User: The target is a DNA-binding protein from Betaproteobacteria: MQTNDLAEKMLKEFGPLMGGEDLRRALGYRTSAALARAARMGAVGVAVFDIPNRRGKFALTVDVAAWLTSLRNRKV

The starting nanobody, numbered sequentially, is: QVQLVESGGGLVQAGGSLRLSCAASGIISNIVAMGWYRQAPGKERELVAGIDTRFGATYYADSVKGRFTISRDNAKNTVYLQMNSLKPEDTAVYYCAANDDSTDDDLYWGQGTQVTVSS

In silico complex, binder last:
């Protein structure tokens, strides 16, 4: 239920694929370089990937939404 | 700047265990990820394990999955690599690395600690 609501809102706002500044902000990195370094270290909690002939990292919007929901629901 | 100090390396028999530590100090509030790399003589440095220091996501190279565990002690700003079931192929200098979100520069690197696994 919670994931579906957030995913629907994010799909409307971003479409099925996130990249660029939208992805960087959603994953909580100050710079695109930090995201790229984290991706190379495997230290990103969402599956990020390259697209041929496209710069930067991408993720499926539904995966980002699910990840954000998991952080909110996690006990501290 | 960030300083990284590795410890825990040494000589161990095949099948044995070692625990590496990496203590981070200096201006560490913007570190978002840490990891362990290794480099054997004549080979390129390779990623072994990584951890998102904010949220705890972890990554392992296929060659070490099930044998190595990366973990973090937030209170001590220290990252560990527990290495079990060691093989001679694990022999390398192990380097700690840190991803600082406040800079466009490359990763911060420690000086390395030698791990030697004998048959």
């Amino acid at each position: 239920m919670q994931t579906n609501d957030l995913a629907e809102k994010m799909l409307k706002e971003f479409g099925p694929l996130m990249g660029g500044e939208d992805l960087r902000r959603a994953l909580g990195y100050r710079t695109s370089a930090a995201l790229a370094r984290a991706a190379r270290m495997g230290a990103v909690g969402v599956a990020v990937f390259d697209i041929p002939n496209r710069r930067g990292k991408f993720a499926l919007t539904v995966d980002v939404a699910a990840w954000l929901t998991s952080l909110r629901n996690r006990k501290v | 700047q960030v300083q990284l100090v590795e410890s825990g390396g040494g000589l161990v028999q095949a099948g044995g265990s070692l625990r590496l530590s990496c203590a981070a100090s200096g201006i560490i509030s913007n570190i978002v990820a840490m990891g362990w790399y290794r480099q054997a003589p004549g080979k390129e440095r390779e990623l072994v394990a990584g951890i998102d220091t904010r949220f705890g996501a972890t990554y392992y190279a296929d060659s070490v999955k099930g044998r190595f565990t990366i973990s973090r002690d937030n209170a001590k700003n220290t990252v560990y690599l527990q290495m079990n079931s060691l093989k001679p192929e694990d022999t390398a200098v192990y380097y700690c690395a840190a991803n600082d979100d406040s800079t466009d520069d490359d990763l911060y690197w420690g000086q390395g600690t030698q791990v030697t696994v004998s048959s």

All structures and binding effects here are computed and would need experiments to confirm them.

The binder's D105, in CDR3, hydrogen-bonds through its backbone to target R37. Could you estimate whether D to W at position 105 strengthens, weakens or preserves binding?

Advisor: Weakens, by this estimate. The backbone bond survives, but tryptophan adds bulk without finding a new partner. The starting design remains the current lead.

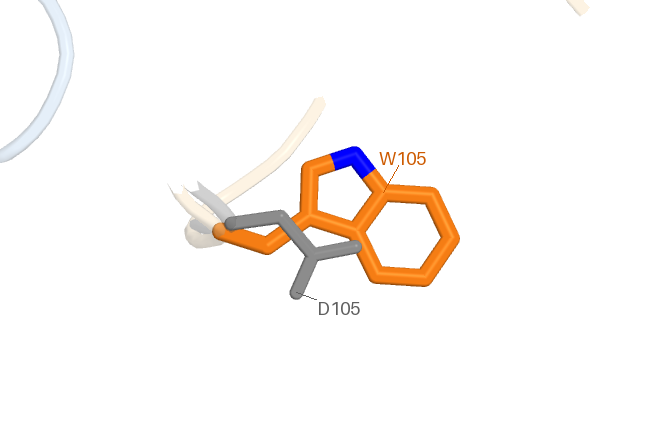
D to W at position 105, with old side chains gray, new ones orange and target residues blue, though none is near enough to appear here. Dashes in these pictures mark polar contacts in a single prediction; the text follows the consensus of the predictions, so the two can differ.

User: N99, in CDR3, touches target R37 and hydrogen-bonds to it and to A34's backbone. Does N to I at position 99 weaken or strengthen binding?

Advisor: Strengthens, in the prediction. Isoleucine lies against the target's helical A34, R37, A38 and M41, and this largely nonpolar contact probably outweighs the lost hydrogen bonds. This mutant becomes the current lead.

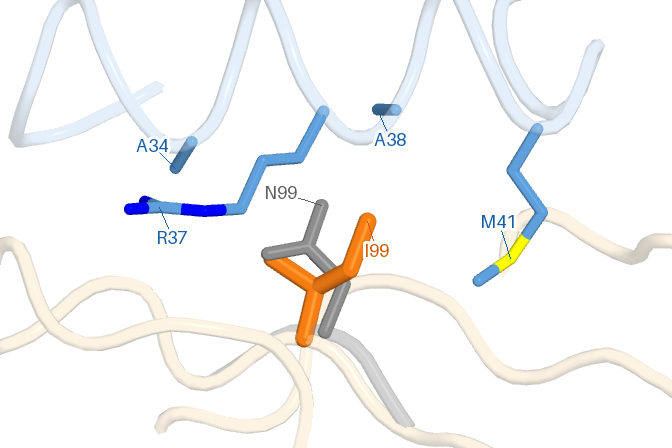
N to I at position 99, with target A34, R37, A38 and M41.

User: D52, in CDR2, rests against target A43. With D to N at position 52, is binding tightened or loosened?

Advisor: Greatly loosened, as modelled, and no reliable binding arrangement emerges. That contact doesn't explain why losing the charge should cost so much.

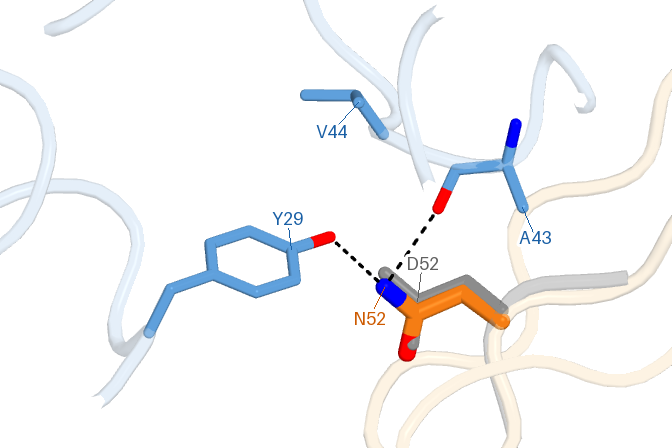
D to N at position 52, with target Y29, A43 and V44.

User: G50, in CDR2, grazes target M41. Does G to R at position 50 do anything to binding at all?

Advisor: Yes, it sharply weakens predicted binding, leaving the nanobody's placement uncertain. There may be no room for a long side chain here.

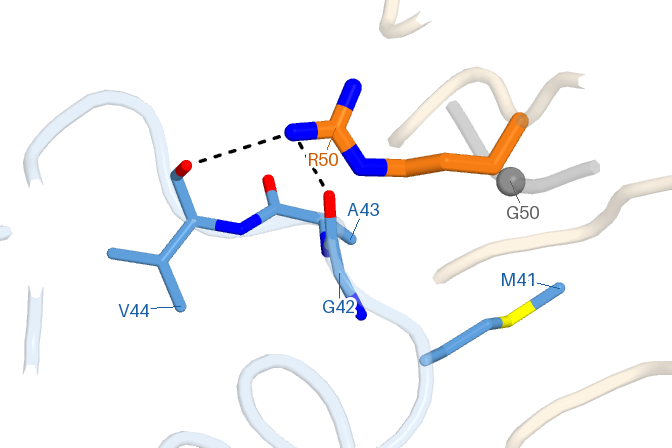
G to R at position 50, with target M41, G42, A43 and V44.

User: What is your estimate for G to L at position 50, beside target M41, with D to N at position 105, whose backbone bonds to target R37?

Advisor: Much weaker binding, by this estimate, with no dependable structure. Crowding at 50 would fit again, but the two replacements can't be judged separately.

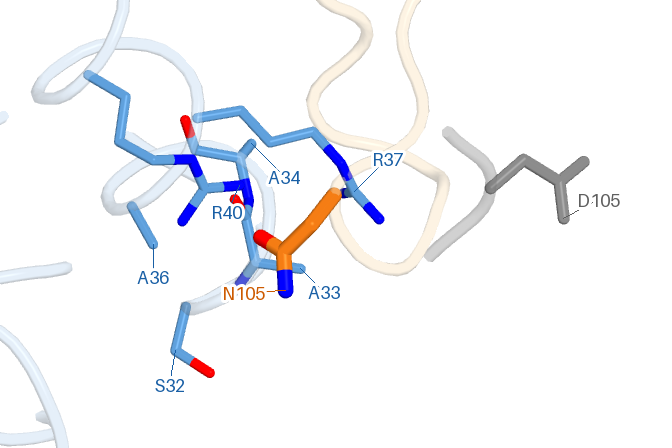
D to N at position 105, overlaid on the earlier design's pose, with target A33, A34 and R37 among the neighbors.

User: D104, in CDR3, has a backbone hydrogen bond to target R37. Does D to N at position 104 weaken or strengthen binding?

Advisor: Neither; predicted binding is steady. Asparagine keeps that bond and touches target A33, so the charge seems dispensable. The current lead stands.

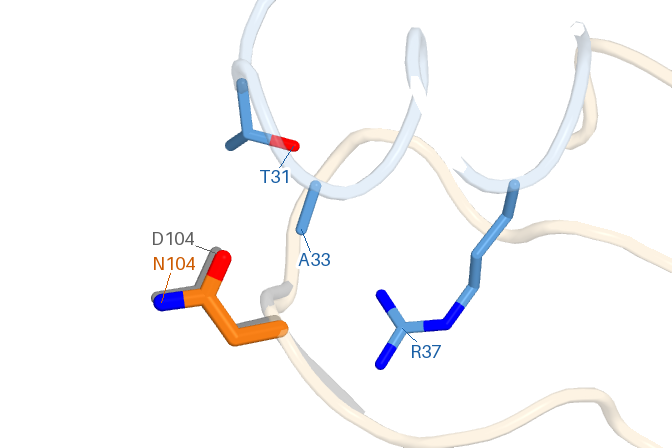
D to N at position 104, with target T31, A33 and R37.

User: A57, in CDR2, only brushes target V44 and G45. With A to T at position 57, is binding tightened or loosened?

Advisor: Loosened a great deal, by the look of the prediction. Threonine settles against target G45, which doesn't account for the loss.

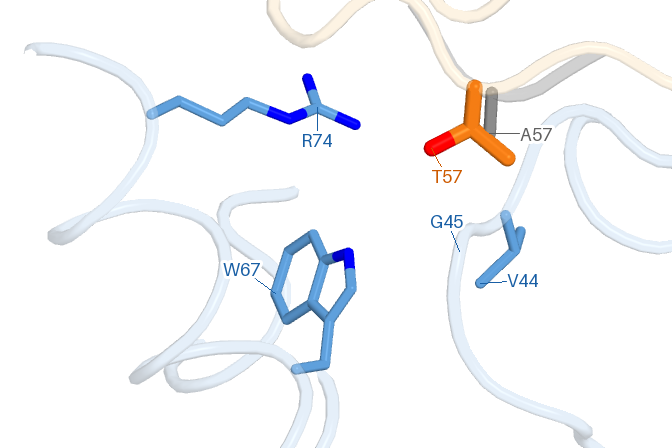
A to T at position 57, with target V44, G45, W67 and R74.

User: I99 contacts target A34, R37, A38 and M41. Does I to Y at position 99 do anything to binding?

Advisor: Yes, it is predicted to weaken it severely, and the complex becomes uncertain. The ring is probably too large to fit against this helix.

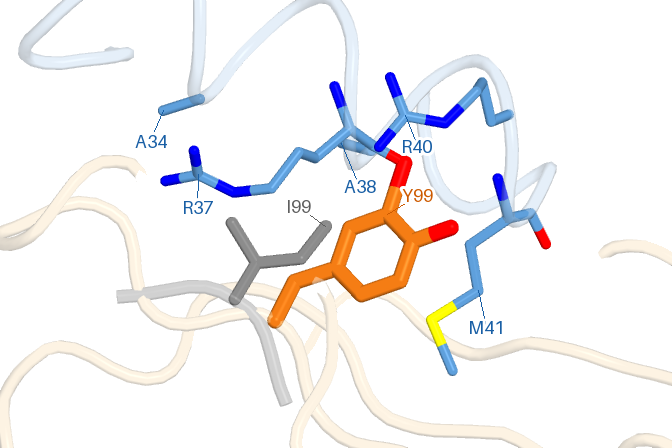
I to Y at position 99, with target A34, R37, A38, R40 and M41.

User: Back at A57, with its light touch on target V44 and G45, would you estimate that A to D at position 57 strengthens, weakens or preserves binding?

Advisor: Strengthens, by this estimate. Aspartate meets target G45, hydrogen-bonds to W67 and forms a salt bridge with R74. Its carboxylate likely suits both the indole NH and the positive arginine. This is now the current lead.

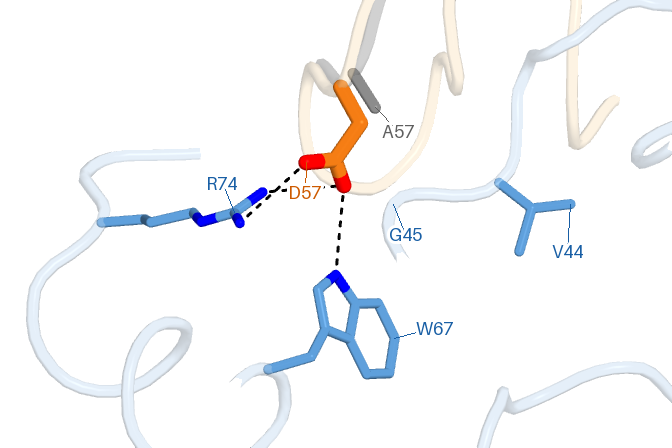
A to D at position 57, with target V44, G45, W67 and R74.

User: Y59, in CDR2, lies against target G42. Does Y to V at position 59 weaken or strengthen binding?

Advisor: Neither, as computed. Valine still reaches target G42, suggesting the ring is unnecessary. The current lead keeps its tyrosine.

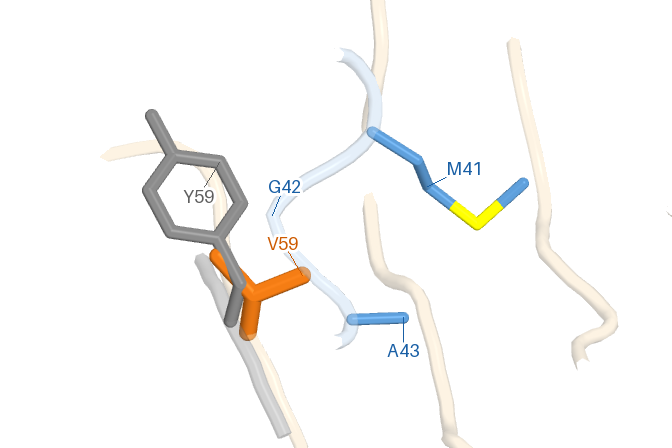
Y to V at position 59, with target M41, G42 and A43.

User: G35, in CDR1, skims target M41, while L107, in CDR3, contacts target R37 and M41. With G to K at position 35 and L to M at position 107, is binding tightened or loosened?

Advisor: Greatly loosened, the prediction suggests, with no trustworthy placement. Lysine may crowd target M41, though either replacement could be responsible.

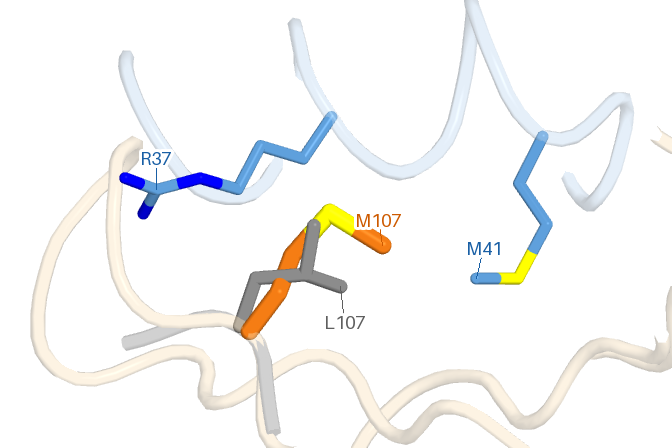
L to M at position 107, overlaid on the earlier design's pose, with target R37 and M41.

User: R54, in CDR2, touches target Y29 and hydrogen-bonds to it and to the backbone of L27 and G28. D105 has its backbone bond to target R37. Does R to H at position 54, with D to E at position 105, affect binding?

Advisor: Yes, expected binding falls steeply, and the arrangement is unresolved. Histidine probably cannot reproduce arginine's reach and hydrogen bonds, but that replacement isn't isolated.

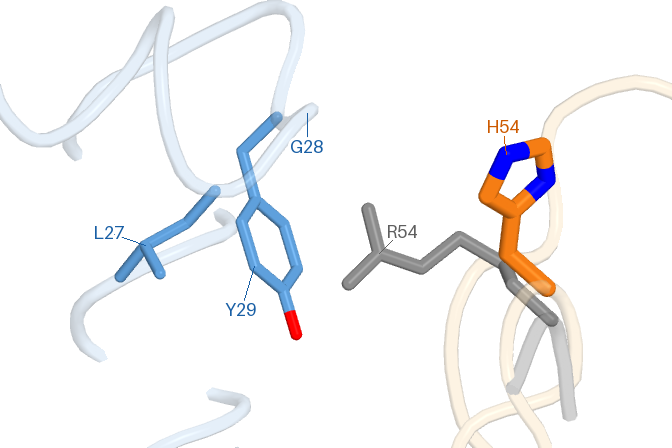
R to H at position 54, with target L27, G28 and Y29.

User: Given I99's contacts with target A34, R37, A38 and M41, what is your estimate for I to D at position 99?

Advisor: Binding is preserved, by this estimate. Aspartate loses target M41 but forms a salt bridge with R37 and a hydrogen bond to A38's backbone, apparently an even trade. Isoleucine stays in the current lead.

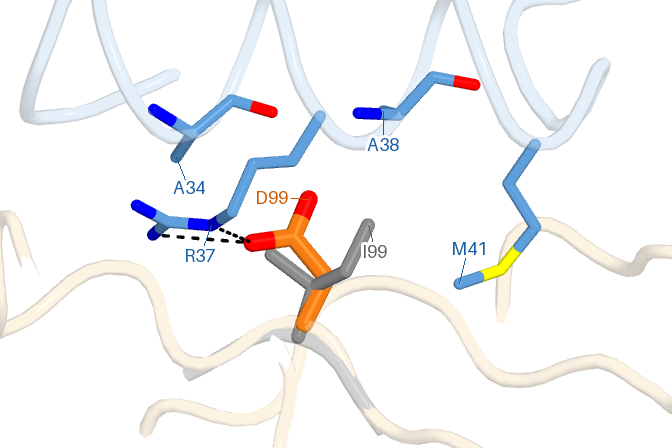
I to D at position 99, with target A34, R37, A38 and M41.

User: In CDR3, D105's backbone bonds to target R37, which D106 only grazes. Does D to A at position 105, with D to E at position 106, weaken or strengthen binding?

Advisor: Strengthens, as modelled. Alanine gives up the bond and nestles against target T31 and A33, while glutamate still only grazes R37. The small side chain may fit better, though neither replacement can be credited alone. Both enter the current lead.

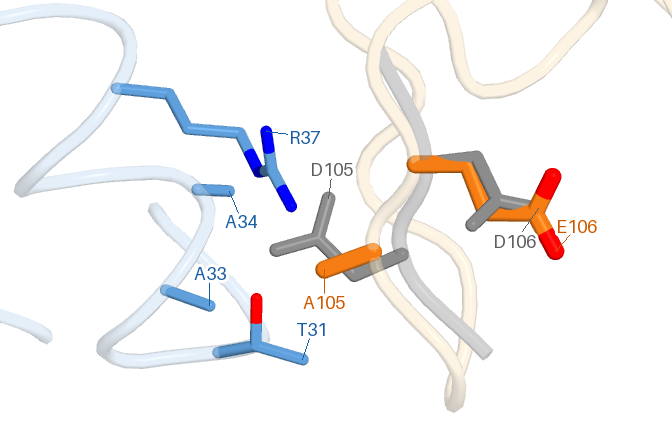
D to A at position 105 and D to E at position 106, with target T31, A33, A34 and R37.

User: D52 now just brushes target Y29 and A43, and L107 rests on target R37. With D to G at position 52 and L to A at position 107, is binding tightened or loosened?

Advisor: Much loosened, by the look of the prediction. Both new residues make scant contact, and the binder's R54 loses its hold on target L27 and Y29. Perhaps D52 positions R54, but trimming the leucine could also matter.

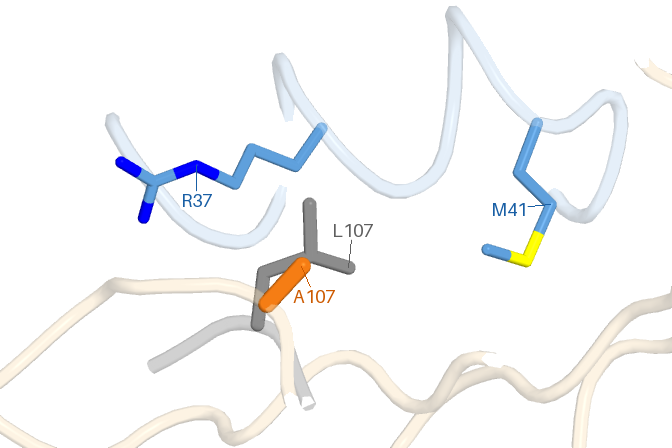
L to A at position 107, with target R37 and M41.

User: D57 touches target G45, hydrogen-bonds to W67 and pairs with R74. Does D to K at position 57 do anything to binding?

Advisor: Yes, it greatly weakens predicted binding. Lysine lies against target V44 and G45, losing both polar links, and its charge probably repels R74.

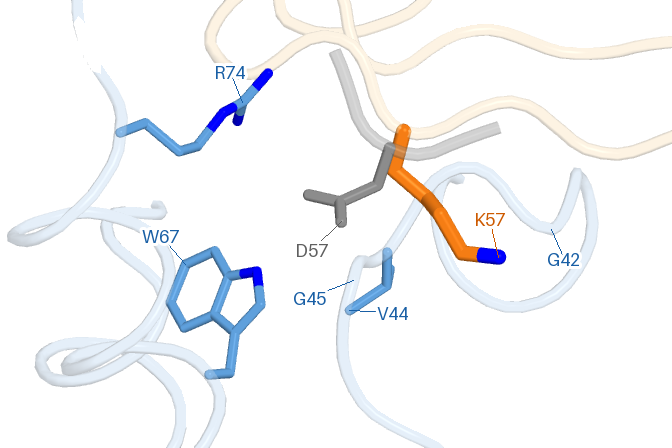
D to K at position 57, with target G42, V44, G45, W67 and R74.

User: Which design comes out best, and what does this target want?

Advisor: The best carries I99, D57, A105 and E106, with a confidently modelled interface and much stronger predicted binding than the start: QVQLVESGGGLVQAGGSLRLSCAASGIISNIVAMGWYRQAPGKERELVAGIDTRFGDTYYADSVKGRFTISRDNAKNTVYLQMNSLKPEDTAVYYCAAIDDSTDAELYWGQGTQVTVSS

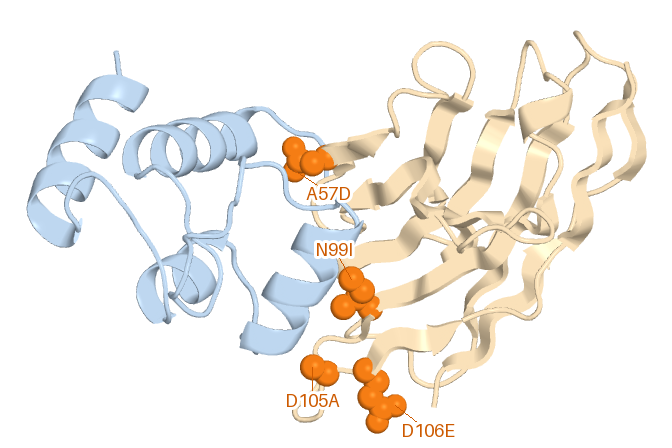
The final complex, with the target pale blue, the binder pale orange and changed side chains as orange spheres.

The predictions favor an acidic side chain at binder position 57, facing target W67 and R74, and a modest-sized one at 99, where isoleucine covers the A34 to M41 helix and aspartate does about as well. Alanine at 105, near target T31 and A33, is favored together with glutamate at 106.

The modelled interface also rests on the binder's R54 and D101, hydrogen-bonding to the target's L27 to T31 stretch, F55 against target W67 and L71, and L107 against target R37. The binder's V32 and L47 add nonpolar contact with target Y29 and M41, respectively. Positions 59 and 104 tolerate valine and asparagine.

The predictions favor keeping the binder's D52 and G50 and, less certainly, G35, R54 and L107. They argue against large aromatics at 99 or 105, and against threonine or lysine at 57.